Mutating an antibody Fv against a sigma-70 region 2 protein

The binder covers a mostly helical surface of an RNA polymerase sigma-70 region 2 domain-containing protein from an unclassified Curtobacterium, where aromatic and aliphatic side chains lie beside charged and polar ones. None of these binders has been made or assayed, so all structures and outcomes are predictions.

Target: MDDDTGADAALLRRLANGDRAALADAFDRFAPTLVRSAWAVAASRQDVEEIVQDTFLTLWQQAATIDPATSALLPWLLVVCRDRARDQARRTERSADGRTQRGDRSRARRTKAVTHDEH

Starting Fv: VH: QVQLVQSGGEVKKPGASVKVSCKASGYNFGNLEISWVRQAPGQGLEWMGWIDNRHRVTKYAQKVQGRVSMTIDTHTSTANMELRSLRSDDTAVYYCAKMYDSFSLFFGGEDENVWGQGTTVTVSS VL: DVVMTQSPLSLPVTLGQPASISCRSSQSLLSSNGISSLSWFQQRPGQSPRRLIYKASNRDSGVPDRFSGSGSGTDFTLKISRVEAEDVGVYYCMQESFVPDTFGGGTKVEIK

Here is the predicted structure of the unmutated complex.
């Protein structure tokens, strides 16, 4: 049937069992797509690296909870990657945006960052 | 330890193209990222671009965008920079450099900076 | 593009005395985790550049401890605590926070 489903399942089992070589294998398979996705949003090389590394660390932490029969791994990784990239972009914008005293409301709304209270 | 050895100097006419090669040796080539930097006579350093071949990401300086191509041939461990439609102000020493060790968490990469010896390109009528 | 401004452009120094080179960026180099991606390079006469400092303050392997980097955000400094004869050359800062990476104009260090 689908070779990706079997390969994803095998990779996820190895990750869930703490096999560190599986993390390197996952990186080899998926990093090119995730790196390009991160470059679509991030402004710096260091930010891209952080986004992608955080994505794979999330995979490491949550591998046991991913059901390969119902979740393809690449789409799952892309969602995590996009969320990390958006959070980082919003933090950067919010840090740079000073609050104006007499505000044009349209400008203030344009720059309002999403809160990052999920820690 | 990575070593970078560049191709020899070249003399070109305006409108021609030049290809500068940069051969890497010293360890596993699979994670090689290469930056290209040039230096006109008596001038400072100018970043031209960067290639991450593993992730198929290439970035070029705006000044050379459209005229430059950067590639890495993993079989020969060779980075190539081609600059087309040469002008006299392209006369410079061209360097390849390993400046970045991206994703070292996953590869145990070394934090080192290595430069090639430079390739002099002279563009004259 | 981020503009990197170095001062001084020429720095005559006496052997054994300290030297200090300034680098200022046109916008902050801080990443979201508080790291400023600013490197310092040395180019001795007739040689390829050599990185001395990365991420503002980390000394590269094999670089003598008389070299130190400091600063964050927009203002950065390279210090040489006691200048030696082999320190002659041109020093460049470079930011790698934003693409394209950009160099400062250079500071020529000479022994007077």
């Amino acid at each position: 049937m689908d070779d990706d489903t079997g390969a994803d399942a095998a990779l996820l089992r190895r990750l869930a069992n703490g096999d560190r070589a599986a993390l390197a294998d996952a990186f080899d398979r998926f990093a090119p797509t995730l790196v390009r996705s991160a470059w679509a949003v991030a402004a710096s090389r260091q930010d891209v690296e952080e986004i992608v590394q955080d994505t794979f660390l999330t995979l490491w932490q949550q591998a046991a909870t991913i059901d390969p029969a119902t979740s393809a791994l690449l789409p799952w990784l892309l969602v995590v990657c996009r969320d990390r990239a958006r959070d980082q972009a919003r933090r950067t914008e919010r840090s740079a945006d000073g609050r104006t005293q007499r505000g044009d409301r349209s400008r203030a709304r344009r720059t309002k960052a999403v809160t990052h209270d999920e820690h | 330890q990575v070593q970078l050895v560049q191709s020899g100097g070249e003399v070109k006419k305006p409108g021609a193209s030049v290809k500068v090669s940069c051969k890497a040796s010293g360890y596993n080539f699979g994670n090689l990222e290469i930056s290209w930097v040039r230096q006109a006579p008596g001038q400072g350093l100018e970043w031209m671009g960067w290639i991450d071949n593993r992730h198929r990401v290439t970035k070029y300086a705006q000044k050379v965008q459209g005229r430059v191509s950067m590639t890495i041939d993993t079989h020969t461990s060779t980075a190539n920079m081609e600059l087309r439609s040469l002008r006299s102000d392209d006369t410079a020493v061209y360097y390849c450099a390993k400046m970045y060790d991206s994703f070292s968490l996953f590869f145990g990469g070394e934090d080192e900076n290595v430069w090639g010896q430079g390739t002099t390109v002279t563009v004259s009528s | 593009d981020v503009v990197m401004t170095q001062s001084p452009l020429s720095l005559p120094v006496t052997l054994g005395q300290p030297a200090s080179i300034s680098c200022r960026s046109s916008q902050s180099l801080l990443s979201s985790n508080g790291i400023s991606s600013l490197s310092w390079f040395q180019q001795r006469p007739g040689q390829s550049p050599r990185r001395l400092i990365y991420k503002a303050s980390n000394r590269d392997s094999g670089v003598p401890d008389r070299f130190s980097g400091s600063g964050s955000g927009t203002d950065f400094t390279l210090k040489i605590s006691r200048v030696e004869a082999e320190d002659v050359g041109v020093y460049y800062c470079m930011q790698e926070s934003f693409v394209p990476d950009t160099f400062g104009g250079g500071t020529k260090v000479e022994i007077k």

Numbering runs sequentially along each chain, and binder residues are marked heavy or light. Each round mutates the parent, the best design so far.

1. Q: What does heavy W50L, in CDR-H2, do? A: Predicted affinity decreases sharply, and the parent stays. Heavy Trp50 rests against target Trp39 and Arg45, and leucine probably cannot replace its broad ring. The variant has no reliable modelled placement, so its contacts are unknown.

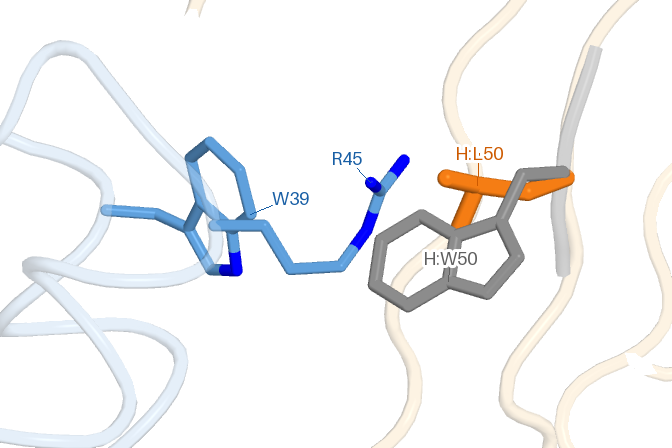
Heavy W50L is overlaid on the parent's pose, with the old side chain gray, the new one orange, and target Trp39 and Arg45 blue. Here and below, any dashes link polar atoms that lie close in one sampled model; some don't hold up in repeat predictions, and the text doesn't count them.

2. Q: How does heavy F106W, in CDR-H3, fare? A: Predicted affinity is about the same, so phenylalanine stays. The larger ring keeps target Leu23, Gln53 and Phe56 but loses Phe27, while heavy Phe107 gains target Ala24. These changes may offset each other.

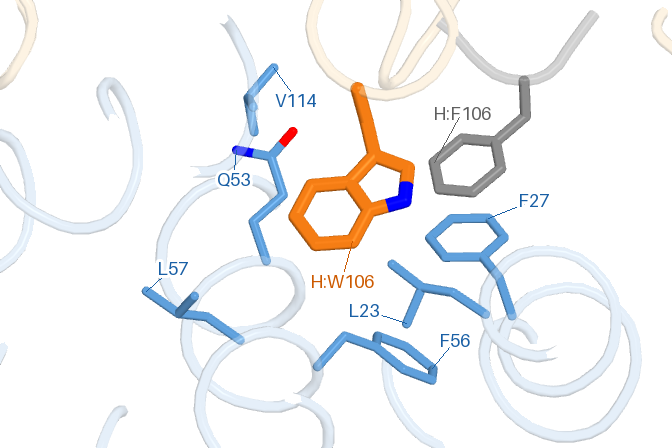
Heavy F106W is shown near target Leu23, Phe27, Gln53 and Phe56, with the parent overlaid on the new pose.

3. Q: What follows from heavy S102T, in CDR-H3? A: The variant is predicted to bind worse and is dropped. Both serine and threonine only graze target Glu49, but heavy Tyr100 loses its hydrogen bond to target Arg45. The added methyl group may disturb the loop's shape.

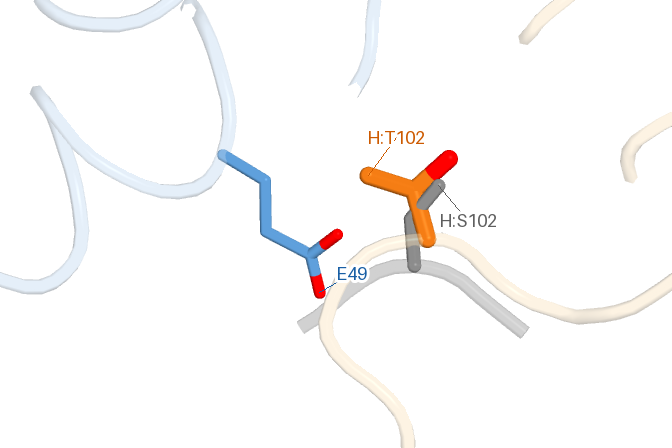
Heavy S102T is shown beside target Glu49.

4. Q: What happens with heavy F107Y, in CDR-H3? A: Predicted affinity increases, and this becomes the parent. Either ring lies against target Phe27, but the binder shifts and heavy Arg54 loses its salt bridge to target Asp28. The added hydroxyl may suit the polar surroundings, though no new contact explains the gain.

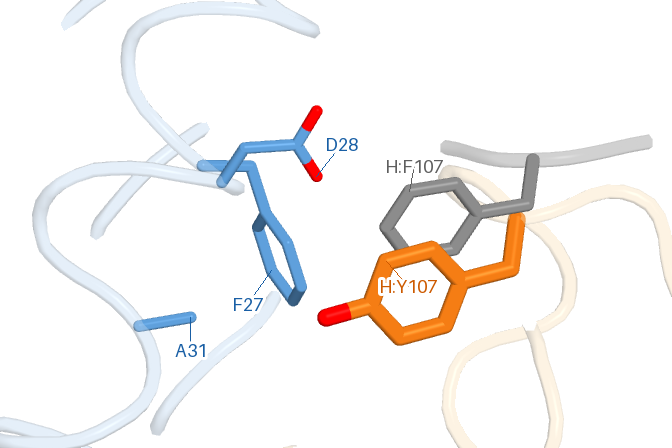
Heavy F107Y is shown with target Phe27, Asp28 and Ala31.

5. Q: How does heavy H55Y, in CDR-H2, compare? A: Predicted affinity is lower, so histidine stays. Both residues touch target Ala31, Pro32 and Val35 and make a backbone hydrogen bond to target Arg36. The pose moves, restoring the heavy Arg54 salt bridge and bringing light Ser32 against target Arg91. The contacts do not explain the loss, but the larger ring may fit less comfortably.

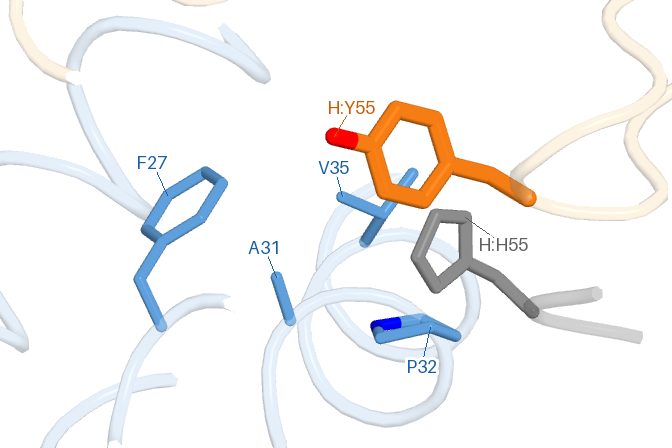
Heavy H55Y is shown with target Phe27, Ala31, Pro32 and Val35.

6. Q: What is the effect of heavy Y107E? A: Predicted affinity decreases, and tyrosine is kept. Glutamate still meets target Phe27, and heavy Arg54 again pairs with target Asp28. A carboxylate is probably a poorer partner for the target's aromatic ring, especially with that aspartate nearby.

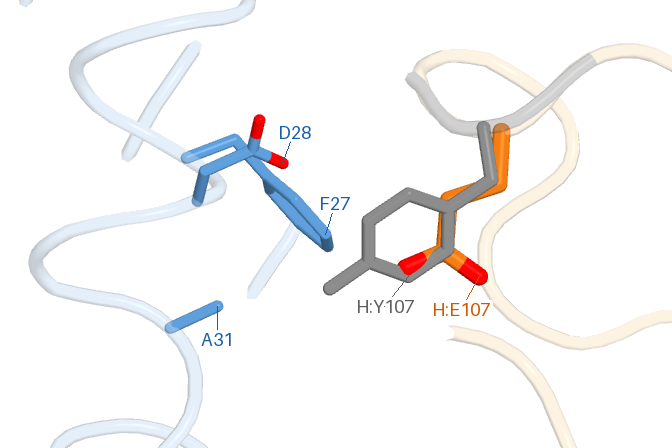
Heavy Y107E is shown with target Phe27, Asp28 and Ala31.

7. Q: What does heavy W50L do in the current parent? A: It is predicted to bind far worse and is discarded. Tryptophan leans on target Trp39, whereas leucine only brushes target Arg45, and heavy His55 loses its backbone hydrogen bond. New salt bridges from heavy Glu33 and light Glu96 to target Arg45 apparently cannot make up for the missing aromatic surface.

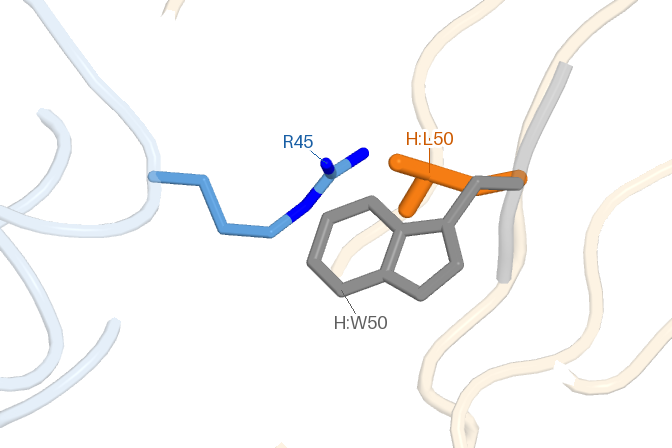
Heavy W50L is shown beside target Arg45, with the parent overlaid on the new pose.

8. Q: How does heavy R54F, in CDR-H2, fare? A: Predicted affinity is lower, and arginine remains. Phenylalanine settles against target Pro32, which arginine hardly reaches, but light Ser37 loses its hydrogen bond to target Gln46. That loss, or placing a hydrophobic ring near acidic target Asp28, may outweigh the added contact.

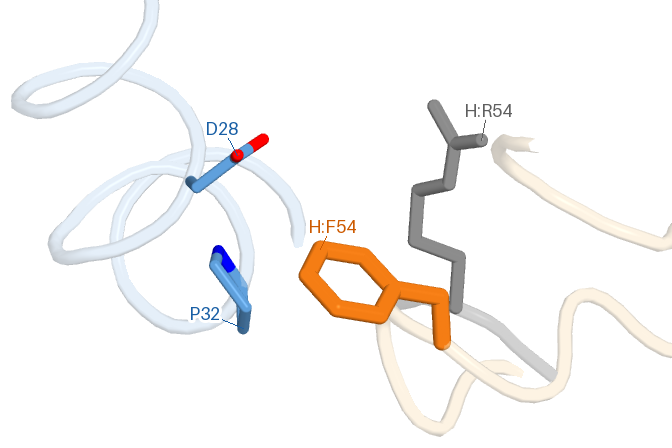
Heavy R54F is shown with target Asp28 and Pro32.

9. Q: What comes of light L29D, in CDR-L1? A: Predicted affinity is higher, and the mutation is carried forward. Neither residue touches the target consistently. Hydrogen bonds appear from light Ser32 to target Asp47, light Asn33 to target Arg91, and, through backbone, heavy Leu105 to target Gln53, while heavy Tyr100 loses its bond to target Arg45. The benefit seems indirect, perhaps through the loop's shape or charge.

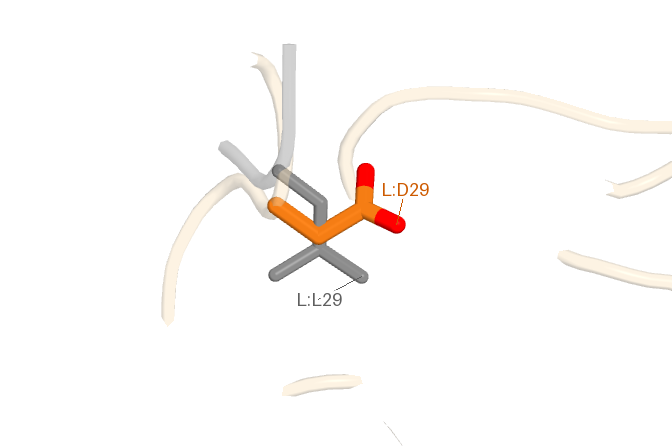
Light L29D is shown with no target residue close enough to draw.

10. Q: What happens with heavy F103S, in CDR-H3? A: Predicted affinity decreases steeply, so the parent stands. Phenylalanine nestles among target Phe27, Val35, Glu49, Val52 and Gln53, with a backbone hydrogen bond to Glu49. Serine holds none of these contacts, the pose changes, and neighbouring contacts rearrange. The ring appears to be a hydrophobic anchor that a small polar group cannot replace.

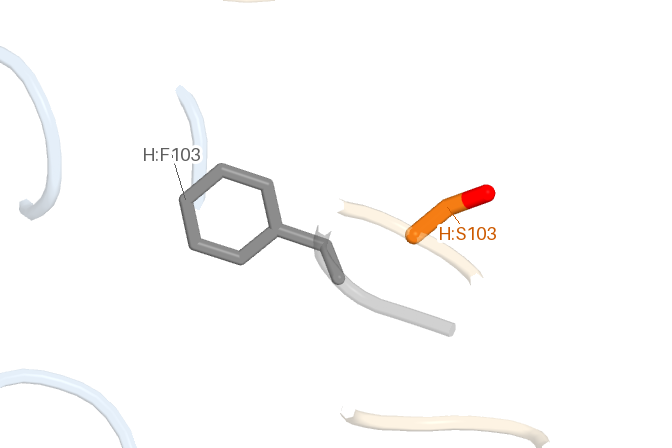
Heavy F103S is shown with the parent overlaid on the new pose and no target residue within drawing range.

11. Q: How does light S32R, in CDR-L1, compare? A: Predicted affinity is essentially unchanged, and serine stays. Serine hydrogen-bonds to target Asp47 and Gln88 and touches Arg91 and Thr92. Arginine instead forms salt bridges with target Glu50 and Asp54, while light Asn33 loses its bonds to target Glu50 and Arg91. One polar network seems to replace another of similar worth.

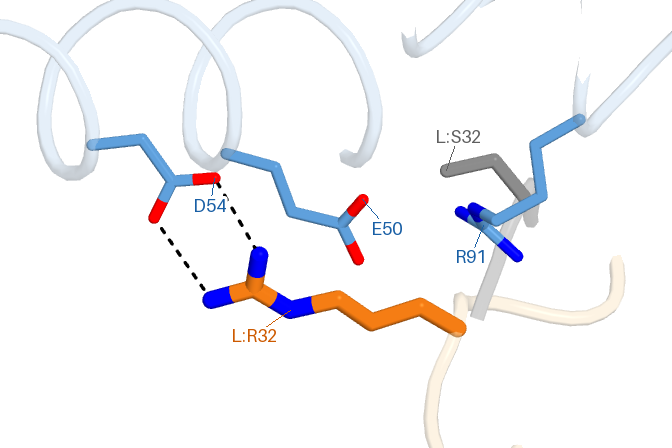
Light S32R is shown with target Glu50, Asp54 and Arg91, with the parent overlaid on the new pose.

12. Q: What does heavy R56Y, in CDR-H2, do? A: The variant is predicted to bind about as well and is not adopted. Tyrosine removes a positive charge close to target Arg36 and contacts target Pro32. Any benefit may be cancelled by the loss of hydrogen bonds from heavy Leu105 to target Gln53 and light Asn33 to target Arg91.

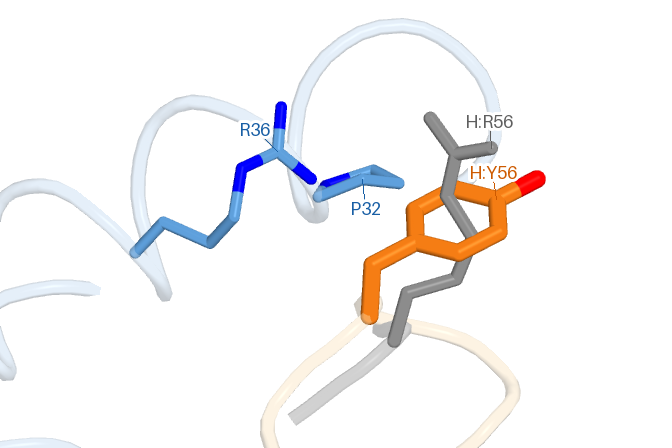
Heavy R56Y is shown with target Pro32 and Arg36.

13. Q: What follows from the reversion heavy Y107F? A: Predicted affinity decreases, so tyrosine remains. The contact with target Phe27 persists and light Ser32 leans on target Gln88, but heavy Leu105 loses its backbone hydrogen bond to target Gln53. Together with round 4, this suggests that the hydroxyl matters, perhaps by influencing how the loop sits.

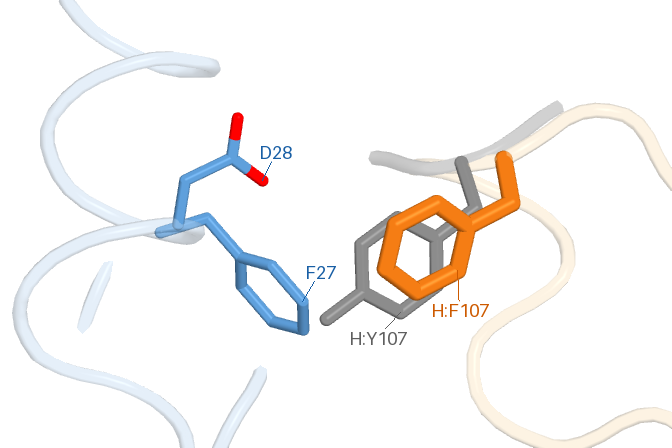
Heavy Y107F is shown with target Phe27 and Asp28.

14. Q: What is the effect of light E96G, in CDR-L3? A: The variant is predicted to bind better and becomes the parent. The backbone hydrogen bond to target Arg45 survives removal of the side chain, and the pose shifts. No new contact accounts for the gain, though glycine may give the loop room or flexibility to settle.

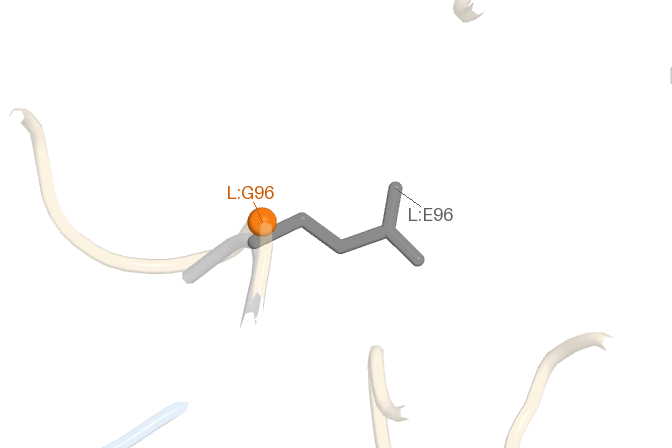
Light E96G is shown with no target residue near enough to draw.

15. Q: How does heavy H55Y fare in this parent? A: Predicted affinity is far lower, and histidine is retained. Tyrosine preserves the contacts with target Ala31, Pro32, Val35 and Arg36, and heavy Tyr107 gains a hydrogen bond to target Asp28. As in round 5, the binder moves, hinting at a cost of extra bulk that the contacts do not reveal.

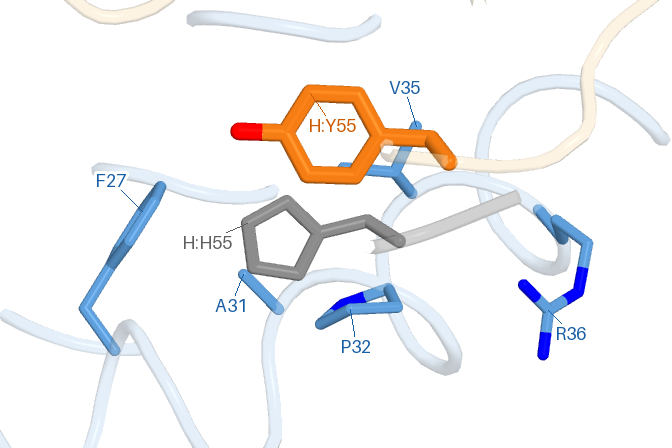
Heavy H55Y is shown with target Phe27, Ala31, Pro32, Val35 and Arg36.

16. Q: What comes of light G96R? A: It is predicted to bind worse, so glycine stays. Arginine keeps the backbone hydrogen bond but lays its positive side chain against target Arg45. The pose shifts, and heavy Tyr100 loses contact with that target residue, while light Ile35 gains a backbone hydrogen bond to target Gln46. Repulsion and crowding are plausible causes.

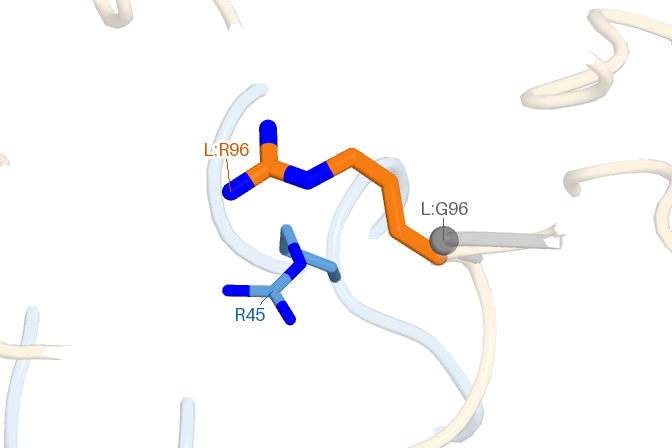
Light G96R is shown beside target Arg45.

The best design is the one from round 14, which carries heavy F107Y, light L29D and light E96G. It is predicted to bind far better than the starting Fv, and its interface is modelled with confidence.

Final Fv: VH: QVQLVQSGGEVKKPGASVKVSCKASGYNFGNLEISWVRQAPGQGLEWMGWIDNRHRVTKYAQKVQGRVSMTIDTHTSTANMELRSLRSDDTAVYYCAKMYDSFSLFYGGEDENVWGQGTTVTVSS VL: DVVMTQSPLSLPVTLGQPASISCRSSQSDLSSNGISSLSWFQQRPGQSPRRLIYKASNRDSGVPDRFSGSGSGTDFTLKISRVEAEDVGVYYCMQGSFVPDTFGGGTKVEIK

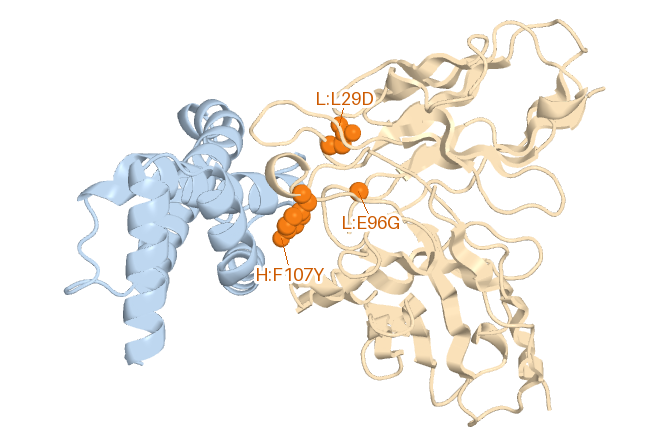
The whole final complex is shown with the target pale blue, the binder pale orange, and side chains that differ from the start as orange spheres.

For this target, the predictions favor an aromatic core on the heavy chain: Trp50 against target Trp39 and Arg45, and Phe103 in the patch around target Phe27, Val35 and Val52. Beside them, heavy position 106 accepts phenylalanine or tryptophan, heavy 107 prefers tyrosine to phenylalanine or glutamate, and heavy 55 prefers histidine to tyrosine.

The favored light chain supplies polar partners, with light Ser32 and Asn33 bonding to target Asp47, Gln88 and Glu50, and light Asp101 pairing with target Arg45. Glycine suits light 96, where the contact runs through the backbone, and aspartate suits light 29 despite making no steady contact.

The predictions argue against shrinking the aromatic anchors, adding bulk at heavy 55 or 102, placing phenylalanine at heavy 54, or setting a positive charge beside target Arg45. An extra salt bridge or hydrogen bond alone is a poor guide, since several variants gain one without any rise in predicted affinity.